The target is a PDC sensor domain-containing protein from Nostocales, possibly a single domain of it: MSKKITAKNRAEIETALEELAKNFAPNPANIDSIFCKLINYLNHQPLIFGAAFAFSPKIFKMSPFVYRGDNGMEYKDIAQSIDYTTAIWYEVPVNQKKALWSVPYFDFGRSGESLLLTTYSIPLFQDGDQSLIGVLTSDLMLAKIIEPISVCEPVLH

The starting design is a 72-residue helical minibinder: SKIKSIRILGELAQQNKDPEFIVKQSKNLIKQVKKSTEFSEEEKEQILIALKAIIKLAEGGDDDVFDFIFED

Predicted complex (target, then binder):
Amino acid sequence: MSKKITAKNRAEIETALEELAKNFAPNPANIDSIFCKLINYLNHQPLIFGAAFAFSPKIFKMSPFVYRGDNGMEYKDIAQSIDYTTAIWYEVPVNQKKALWSVPYFDFGRSGESLLLTTYSIPLFQDGDQSLIGVLTSDLMLAKIIEPISVCEPVLH
Amino acid sequence: SKIKSIRILGELAQQNKDPEFIVKQSKNLIKQVKKSTEFSEEEKEQILIALKAIIKLAEGGDDDVFDFIFED
Repeated sequence: MSKKITAKNRAEIETALEELAKNFAPNPANIDSIFCKLINYLNHQPLIFGAAFAFSPKIFKMSPFVYRGDNGMEYKDIAQSIDYTTAIWYEVPVNQKKALWSVPYFDFGRSGESLLLTTYSIPLFQDGDQSLIGVLTSDLMLAKIIEPISVCEPVLH
Repeated sequence: SKIKSIRILGELAQQNKDPEFIVKQSKNLIKQVKKSTEFSEEEKEQILIALKAIIKLAEGGDDDVFDFIFED
């Protein structure tokens, strides 16, 4: 059932997220606008599992996240589940100051599911002083894996 | 579990920590995954790609070492 992901698919994902980044202008006083932009991105990127914008904590400790759940698009704040500043999809692009794909990594899905993801991240910087605004991400799912019960429970929040 | 181990190895590789350990454990996991009955053939293919990417990163690769996960 799985379709292989092509270089054309990669380029389309990158271009669409780069276009979103150009006019993104995230405002912590209007989080609904951020969610709406992420939802629109997902509606046009069928291969993408989820998209997020993680603020620099110096601005706002929050990361709007929209993803394809069992009941359609679902959303949450990643900050409620983890310290996202240590996640590879945030820390690496911030340190390297450029857009890049992450090493493939596993994240928890629903109970009994593990998601193998790679994430395209674009760090956004203020004009002039180059301070970090946040990181815009697009999660490509490489596989969804069902595994036997383990001693570590899935963490959804 | 094998999934949790792969997650940890990827995180260590991205932090440039202990590359010899990462390569050794990743190669061991490749052997285990190939013999495992808990994954489909398609799942194994993707897991092995992930482990190879982790090894390449640990051996001193940079961000473009992941290009091989995409087909031409």

The site centers on a largely nonpolar target surface that includes W101, V103, P104, F106, L116 and I145, bordered by charged residues such as R10, K98 and E147. All structures and binding effects here are computed, not measured. Changes are always in the binder, and the contact partners named for them belong to the target. Each candidate is built on the current lead, initially the starting design, and compared with it.

Problem: Binder F39 rests against target I145, while binder D63 forms a salt bridge with K98 and touches L100. What do F39Q and D63N do?

Solution: Predicted binding is greatly reduced, with no reliable pose. Losing a nonpolar contact, a charge pair or both may be responsible.

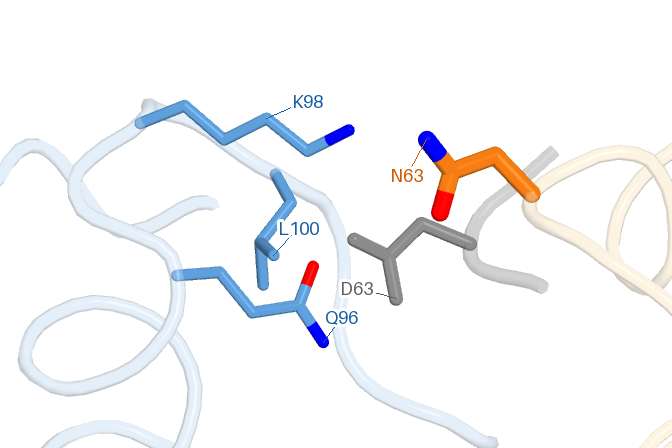
D63N is shown near target K98 and L100, with the old side chain gray, the new one orange and target residues blue. Dashes in these pictures mark polar contacts in a single prediction; the discussion ignores those that don't recur across predictions.

Problem: Binder I3 touches target F106, I145 and E147, E11 has no steady partner, Q46 touches A143, and E71 contacts K4 and makes backbone hydrogen bonds with I5 and A7. How do I3K, E11L, Q46A and E71N fare?

Solution: Predicted binding is greatly improved, and this candidate becomes the current lead. In a shifted pose, binder K3 keeps target F106, hydrogen-bonds to S114 and forms a salt bridge with E147. Binder L11 meets I88 and E91, A46 sits against F106, L116 and I145, and Q14 gains hydrogen bonds with Q96 and W101. Binder N71 has no steady partner, and I6 and R7 lose their aromatic contacts. Charge pairing and new nonpolar packing plausibly outweigh these losses, though no change is isolated.

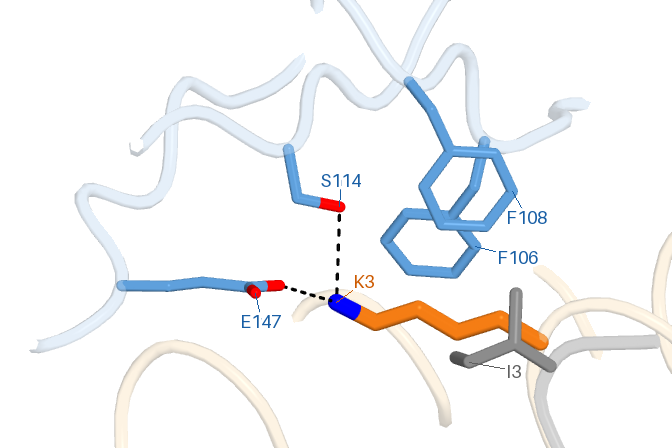
I3K is shown near target F106, S114 and E147, with the old binder laid onto the new pose.

Problem: Binder A53 touches target P104, L57 grazes V103, F66 contacts I5, R10 and W101, and I69 meets P104 and L142. What follows from A53H, L57R, F66A and I69L?

Solution: The candidate underperforms badly in silico and cannot be placed with confidence. Crowding at P104 and lost packing at W101 are possible causes.

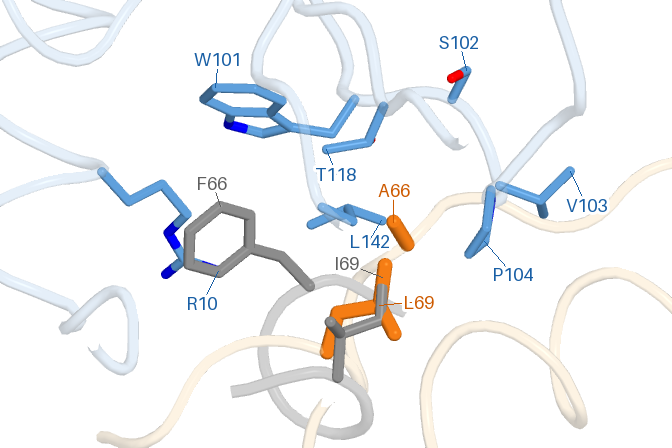
F66A and I69L are shown near target R10, W101, P104 and L142.

Problem: Binder I8 and E38 lack steady partners, while F66 and I69 lie against the target patch around W101 and P104. What about I8E, E38R, F66Y and I69V?

Solution: These changes are predicted to destabilize the complex strongly. No dependable pose emerges, but the tyrosine hydroxyl may be hard to bury, or E8 may disturb the binder's fold.

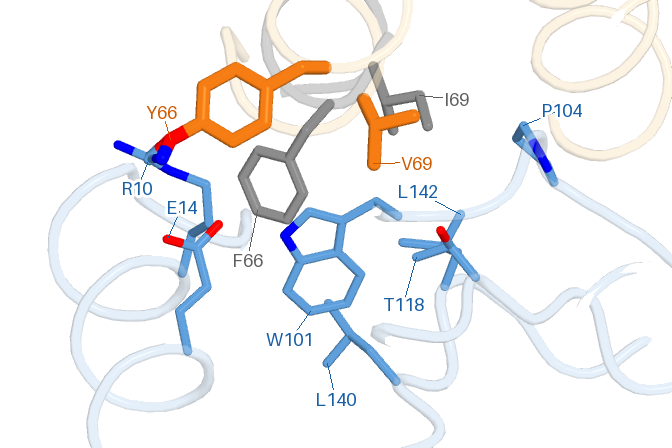
F66Y and I69V are shown near target R10, W101, P104 and L142.

Problem: Binder Q14 hydrogen-bonds with target Q96, W101 and V103, I49 touches M1 and L116, A50 meets P104, and L57 grazes V103. How do Q14K, I49M, A50P and L57F compare?

Solution: Predicted binding is sharply reduced, and the pose is uncertain. Lysine cannot both donate and accept hydrogen bonds as glutamine's amide does, and proline may break helix 3.

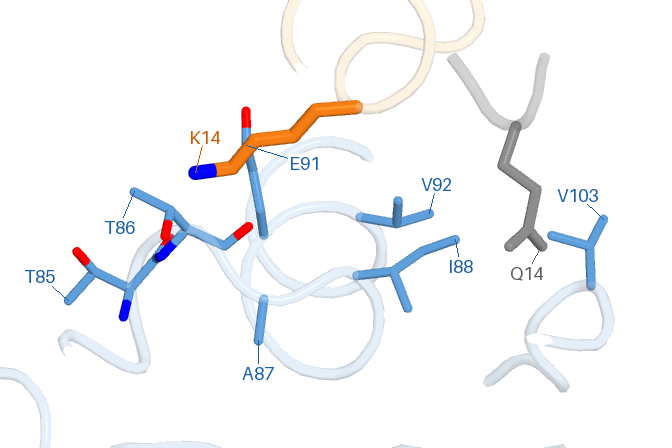
Q14K is overlaid on the earlier pose near target I88, V92 and V103.

Problem: Binder A53 touches target P104, and D64 forms a salt bridge with R10. What is the effect of A53L and D64N?

Solution: The pair underperforms by a wide margin in silico, giving no trustworthy pose. Leucine may be too large beside P104, and asparagine gives up the charge.

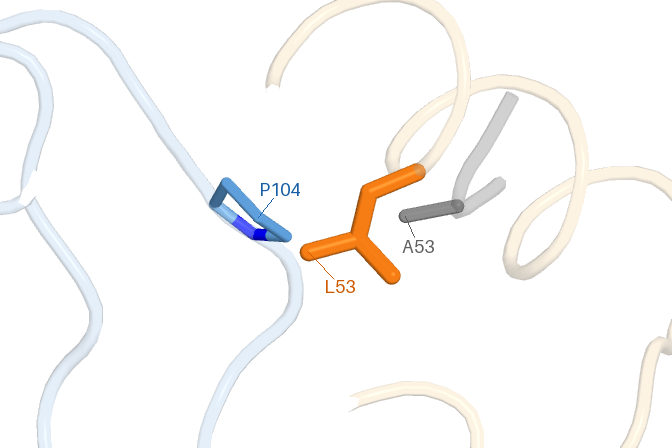
A53L is shown beside target P104.

Problem: Binder R7 brushes target T86, Q14 bonds to the W101 and V103 backbone, I47 touches F106, and A53 meets P104. What happens with R7T, Q14M, I47P and A53R?

Solution: A large destabilization of the complex is predicted, with no clear pose. Lost amide hydrogen bonds, a proline within a helix and bulk against P104 could each contribute.

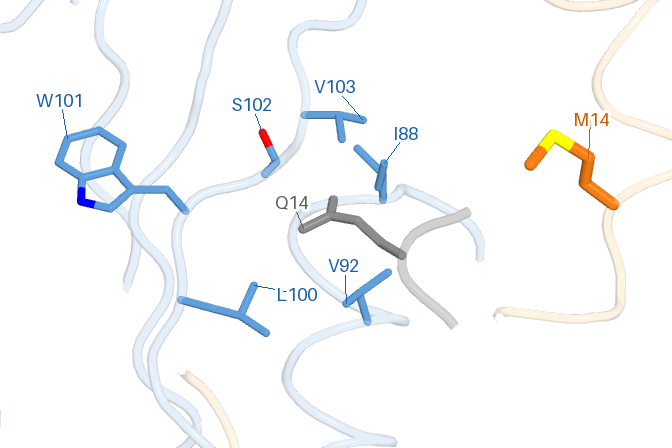
Q14M is overlaid on the earlier pose near target V92, W101 and V103.

Problem: Binder E42 grazes target K144 and I145, A50 touches P104, D67 pairs with R10, and I69 contacts P104 and L142. How do E42D, A50I, D67Y and I69G perform?

Solution: Predicted binding is much reduced, leaving the contacts unresolved. Glycine probably sacrifices packing and loosens helix 4, while tyrosine cannot keep the salt bridge.

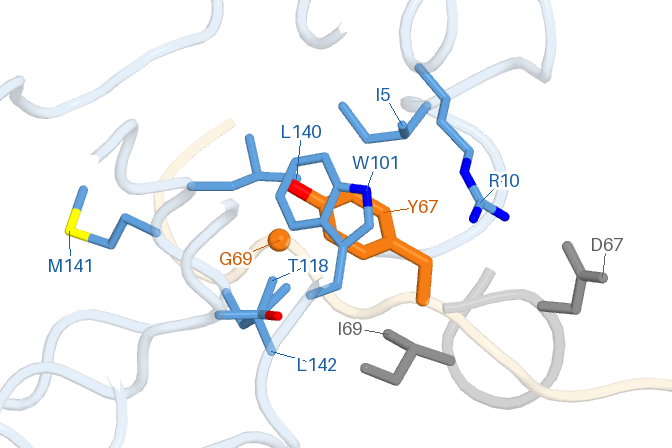
D67Y and I69G are overlaid on the earlier pose near target R10, W101 and L142.

Problem: Binder V65 touches target V103, and F66 contacts I5, R10 and W101. What do V65F and M66 in place of F66 (F66M) do?

Solution: The candidate outperforms the current lead in silico and replaces it. Binder F65 spreads across target W101 through P104, and M66 keeps R10 and W101. Binder F70 also reaches R10 and W101, and N71 makes a backbone hydrogen bond with I5. Broader packing seems to outweigh the loss of the salt bridges to target R10 and of binder A50's contact with P104.

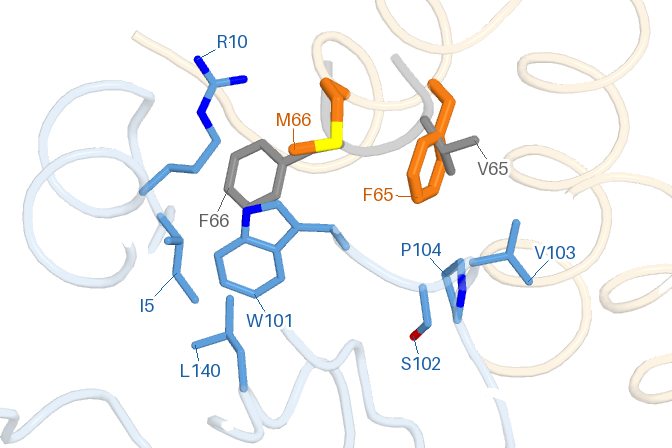
V65F and F66M are shown near target R10, W101, V103 and P104.

Problem: Binder K3 engages target F106, S114 and E147, R7 has no steady partner, F65 covers W101 through P104, and I69 meets P104 and L142. What about K3E, R7S, F65L and I69T?

Solution: The set is predicted to destabilize the complex severely, and no pose is convincing. Glutamate may repel E147, while the smaller side chains in helix 4 may cover less nonpolar surface.

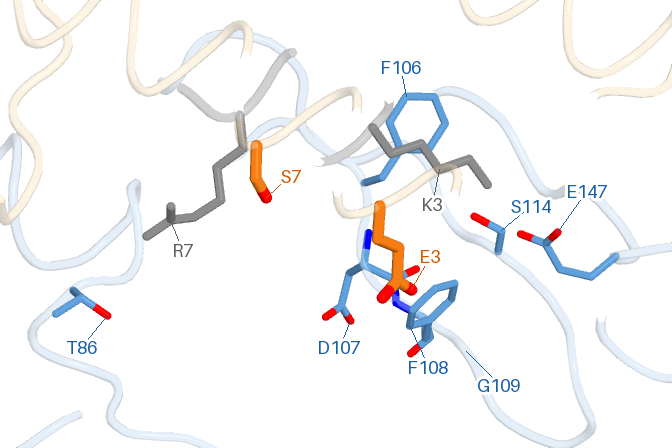
K3E and R7S are overlaid on the earlier pose near target F106, S114 and E147.

Problem: Binder Q15 lightly touches target E91, N95 and Q96, I49 meets L116, I69 contacts P104 and L142, and D72 brushes T6 and A7. How do Q15L, I49L, I69V and D72N fare?

Solution: Predicted binding is improved, and all these changes carry forward. Binder L15 settles against target V92 and N95, L49 and V69 keep the same partners, N72 grazes target K4, and I6 regains F106. The added packing by L15 is a plausible contributor, though it is not tested alone.

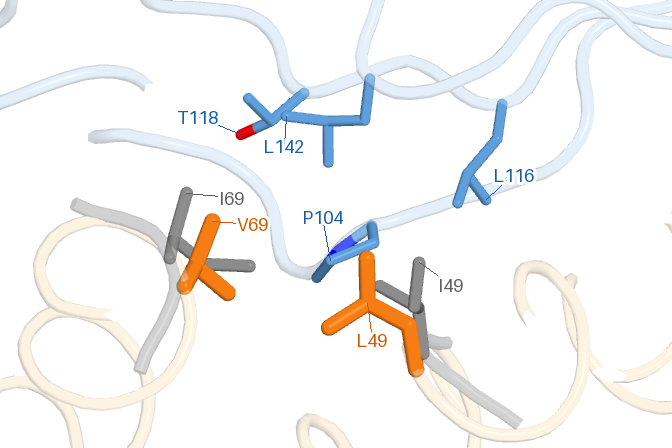
I69V and I49L are shown near target P104, L116 and L142.

Problem: Binder R7 skims target Y105, F106 and F108, E42 grazes K144 and I145, E43 rests on I145, and A46 meets F106. What follows from R7M, E42R, E43I and A46V?

Solution: In silico the candidate underperforms heavily, without a reliable pose. Valine may crowd F106, and arginine may be unwelcome near K144.

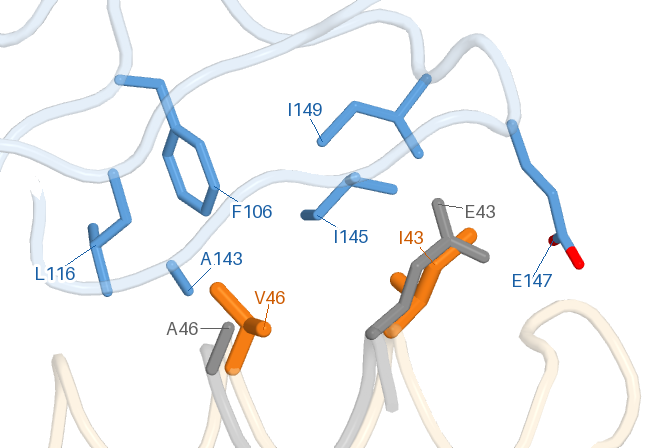
A46V and E43I are shown near target F106, L116 and I145.

Problem: Binder E20 has no steady partner, and E43 rests on target I145. What do E20D and E43Q do?

Solution: Predicted binding is reduced. Binder Q43 keeps target I145 and E42 joins it, while I6 loses F106. These small shifts do not clearly explain the result.

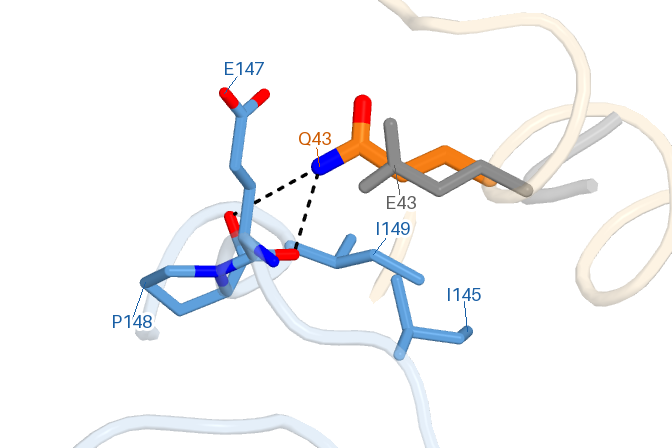
E43Q is shown near target I145 and E147.

Problem: Neither K4 nor E20 of the binder steadily contacts the target. How do K4G and E20D compare with the current lead?

Solution: They are predicted to destabilize the complex greatly, and the pose shifts. Direct contacts offer no explanation, but glycine may loosen helix 1 beside binder K3.

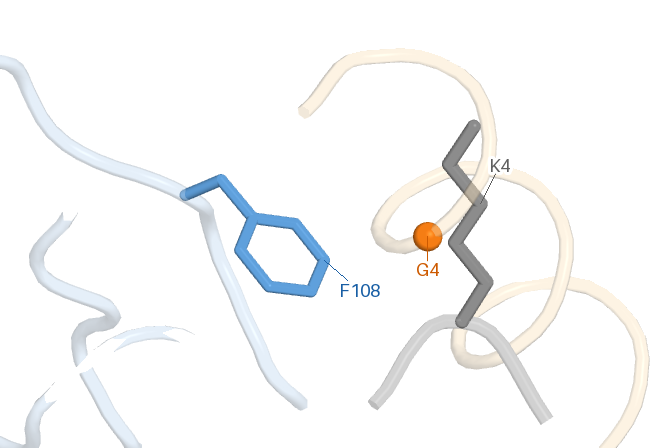
K4G is shown near target F108, with the old binder laid onto the new pose.

Problem: Binder K3 engages target F106, S114 and E147, R7 skims the F106 region, E43 touches I145, and L49 meets L116. What happens with K3R, R7E, E43I and L49M?

Solution: Predicted binding is steeply reduced, and placement is uncertain. Arginine keeps the charge but may fit differently, and E43I recurs from an earlier loss, so the cause stays open.

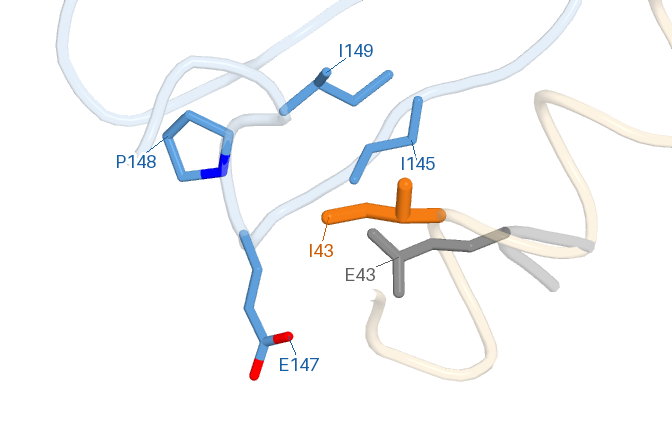
E43I is shown near target I145 and E147.

Problem: Binder E43 touches target I145, and M66 lies against R10 and W101. What is the effect of E43Q and M66Y?

Solution: This candidate greatly underperforms in silico and has no dependable pose. The other candidate with E43Q loses less, and both with tyrosine at 66 lose heavily, suggesting that tyrosine suits this spot poorly.

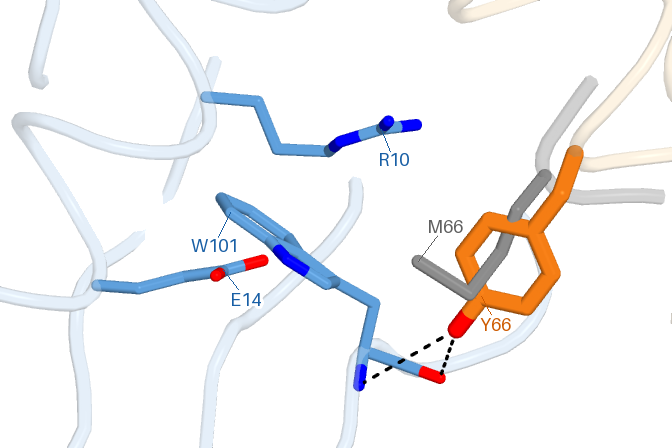
M66Y is shown near target R10, E14 and W101.

Problem: Binder K3 pairs with target E147, N16 has no steady partner, E42 grazes K144 and I145, and A46 meets F106. How do K3E, N16L, E42Y and A46K perform?

Solution: Strong destabilization of the complex is predicted, with the pose unresolved. Repulsion from E147 and a long, charged side chain against F106 are plausible reasons.

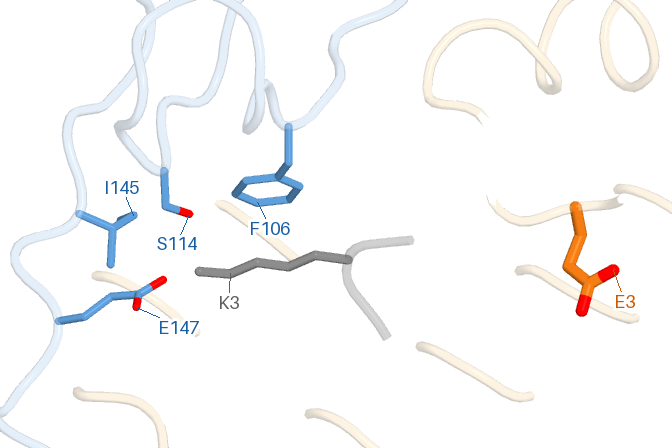
K3E is overlaid on the earlier pose near target F106, S114 and E147.

The best design overall, with predicted binding greatly improved over the start, carries I3K, E11L, Q15L, Q46A, I49L, V65F, F66M, I69V, E71N and D72N: SKKKSIRILGLLAQLNKDPEFIVKQSKNLIKQVKKSTEFSEEEKEAILLALKAIIKLAEGGDDDFMDFVFNN

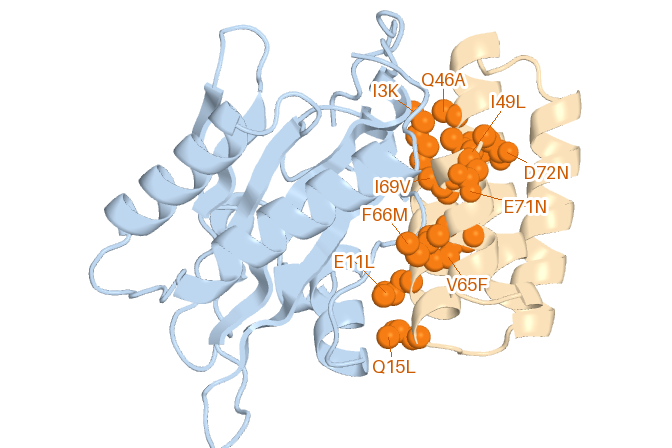
The final complex is shown with the target pale blue, the binder pale orange and side chains that differ from the start as orange spheres.

The predictions favor broad nonpolar coverage with a few polar anchors, although grouped changes leave individual preferences tentative. In binder helix 1, they favor lysine at 3 for target S114 and E147, glutamine at 14 for the W101 and V103 backbone, isoleucine at 6 for F106, and leucines at 11 and 15 for I88 and V92. In helix 3, they favor small alanines at 46 and 53 against target F106 and P104, aliphatic side chains at 47, 49, 54 and 57, and glutamate at 43 beside I145. In helix 4, phenylalanines at 65 and 70, methionine at 66 and valine at 69 cover the target surface around R10, W101, V103 and L142.

The predictions disfavor candidates with a negative charge at binder position 3, loss of the amide at 14, bulk at 46 or 53, tyrosine at 66, or proline or glycine introduced into a helix.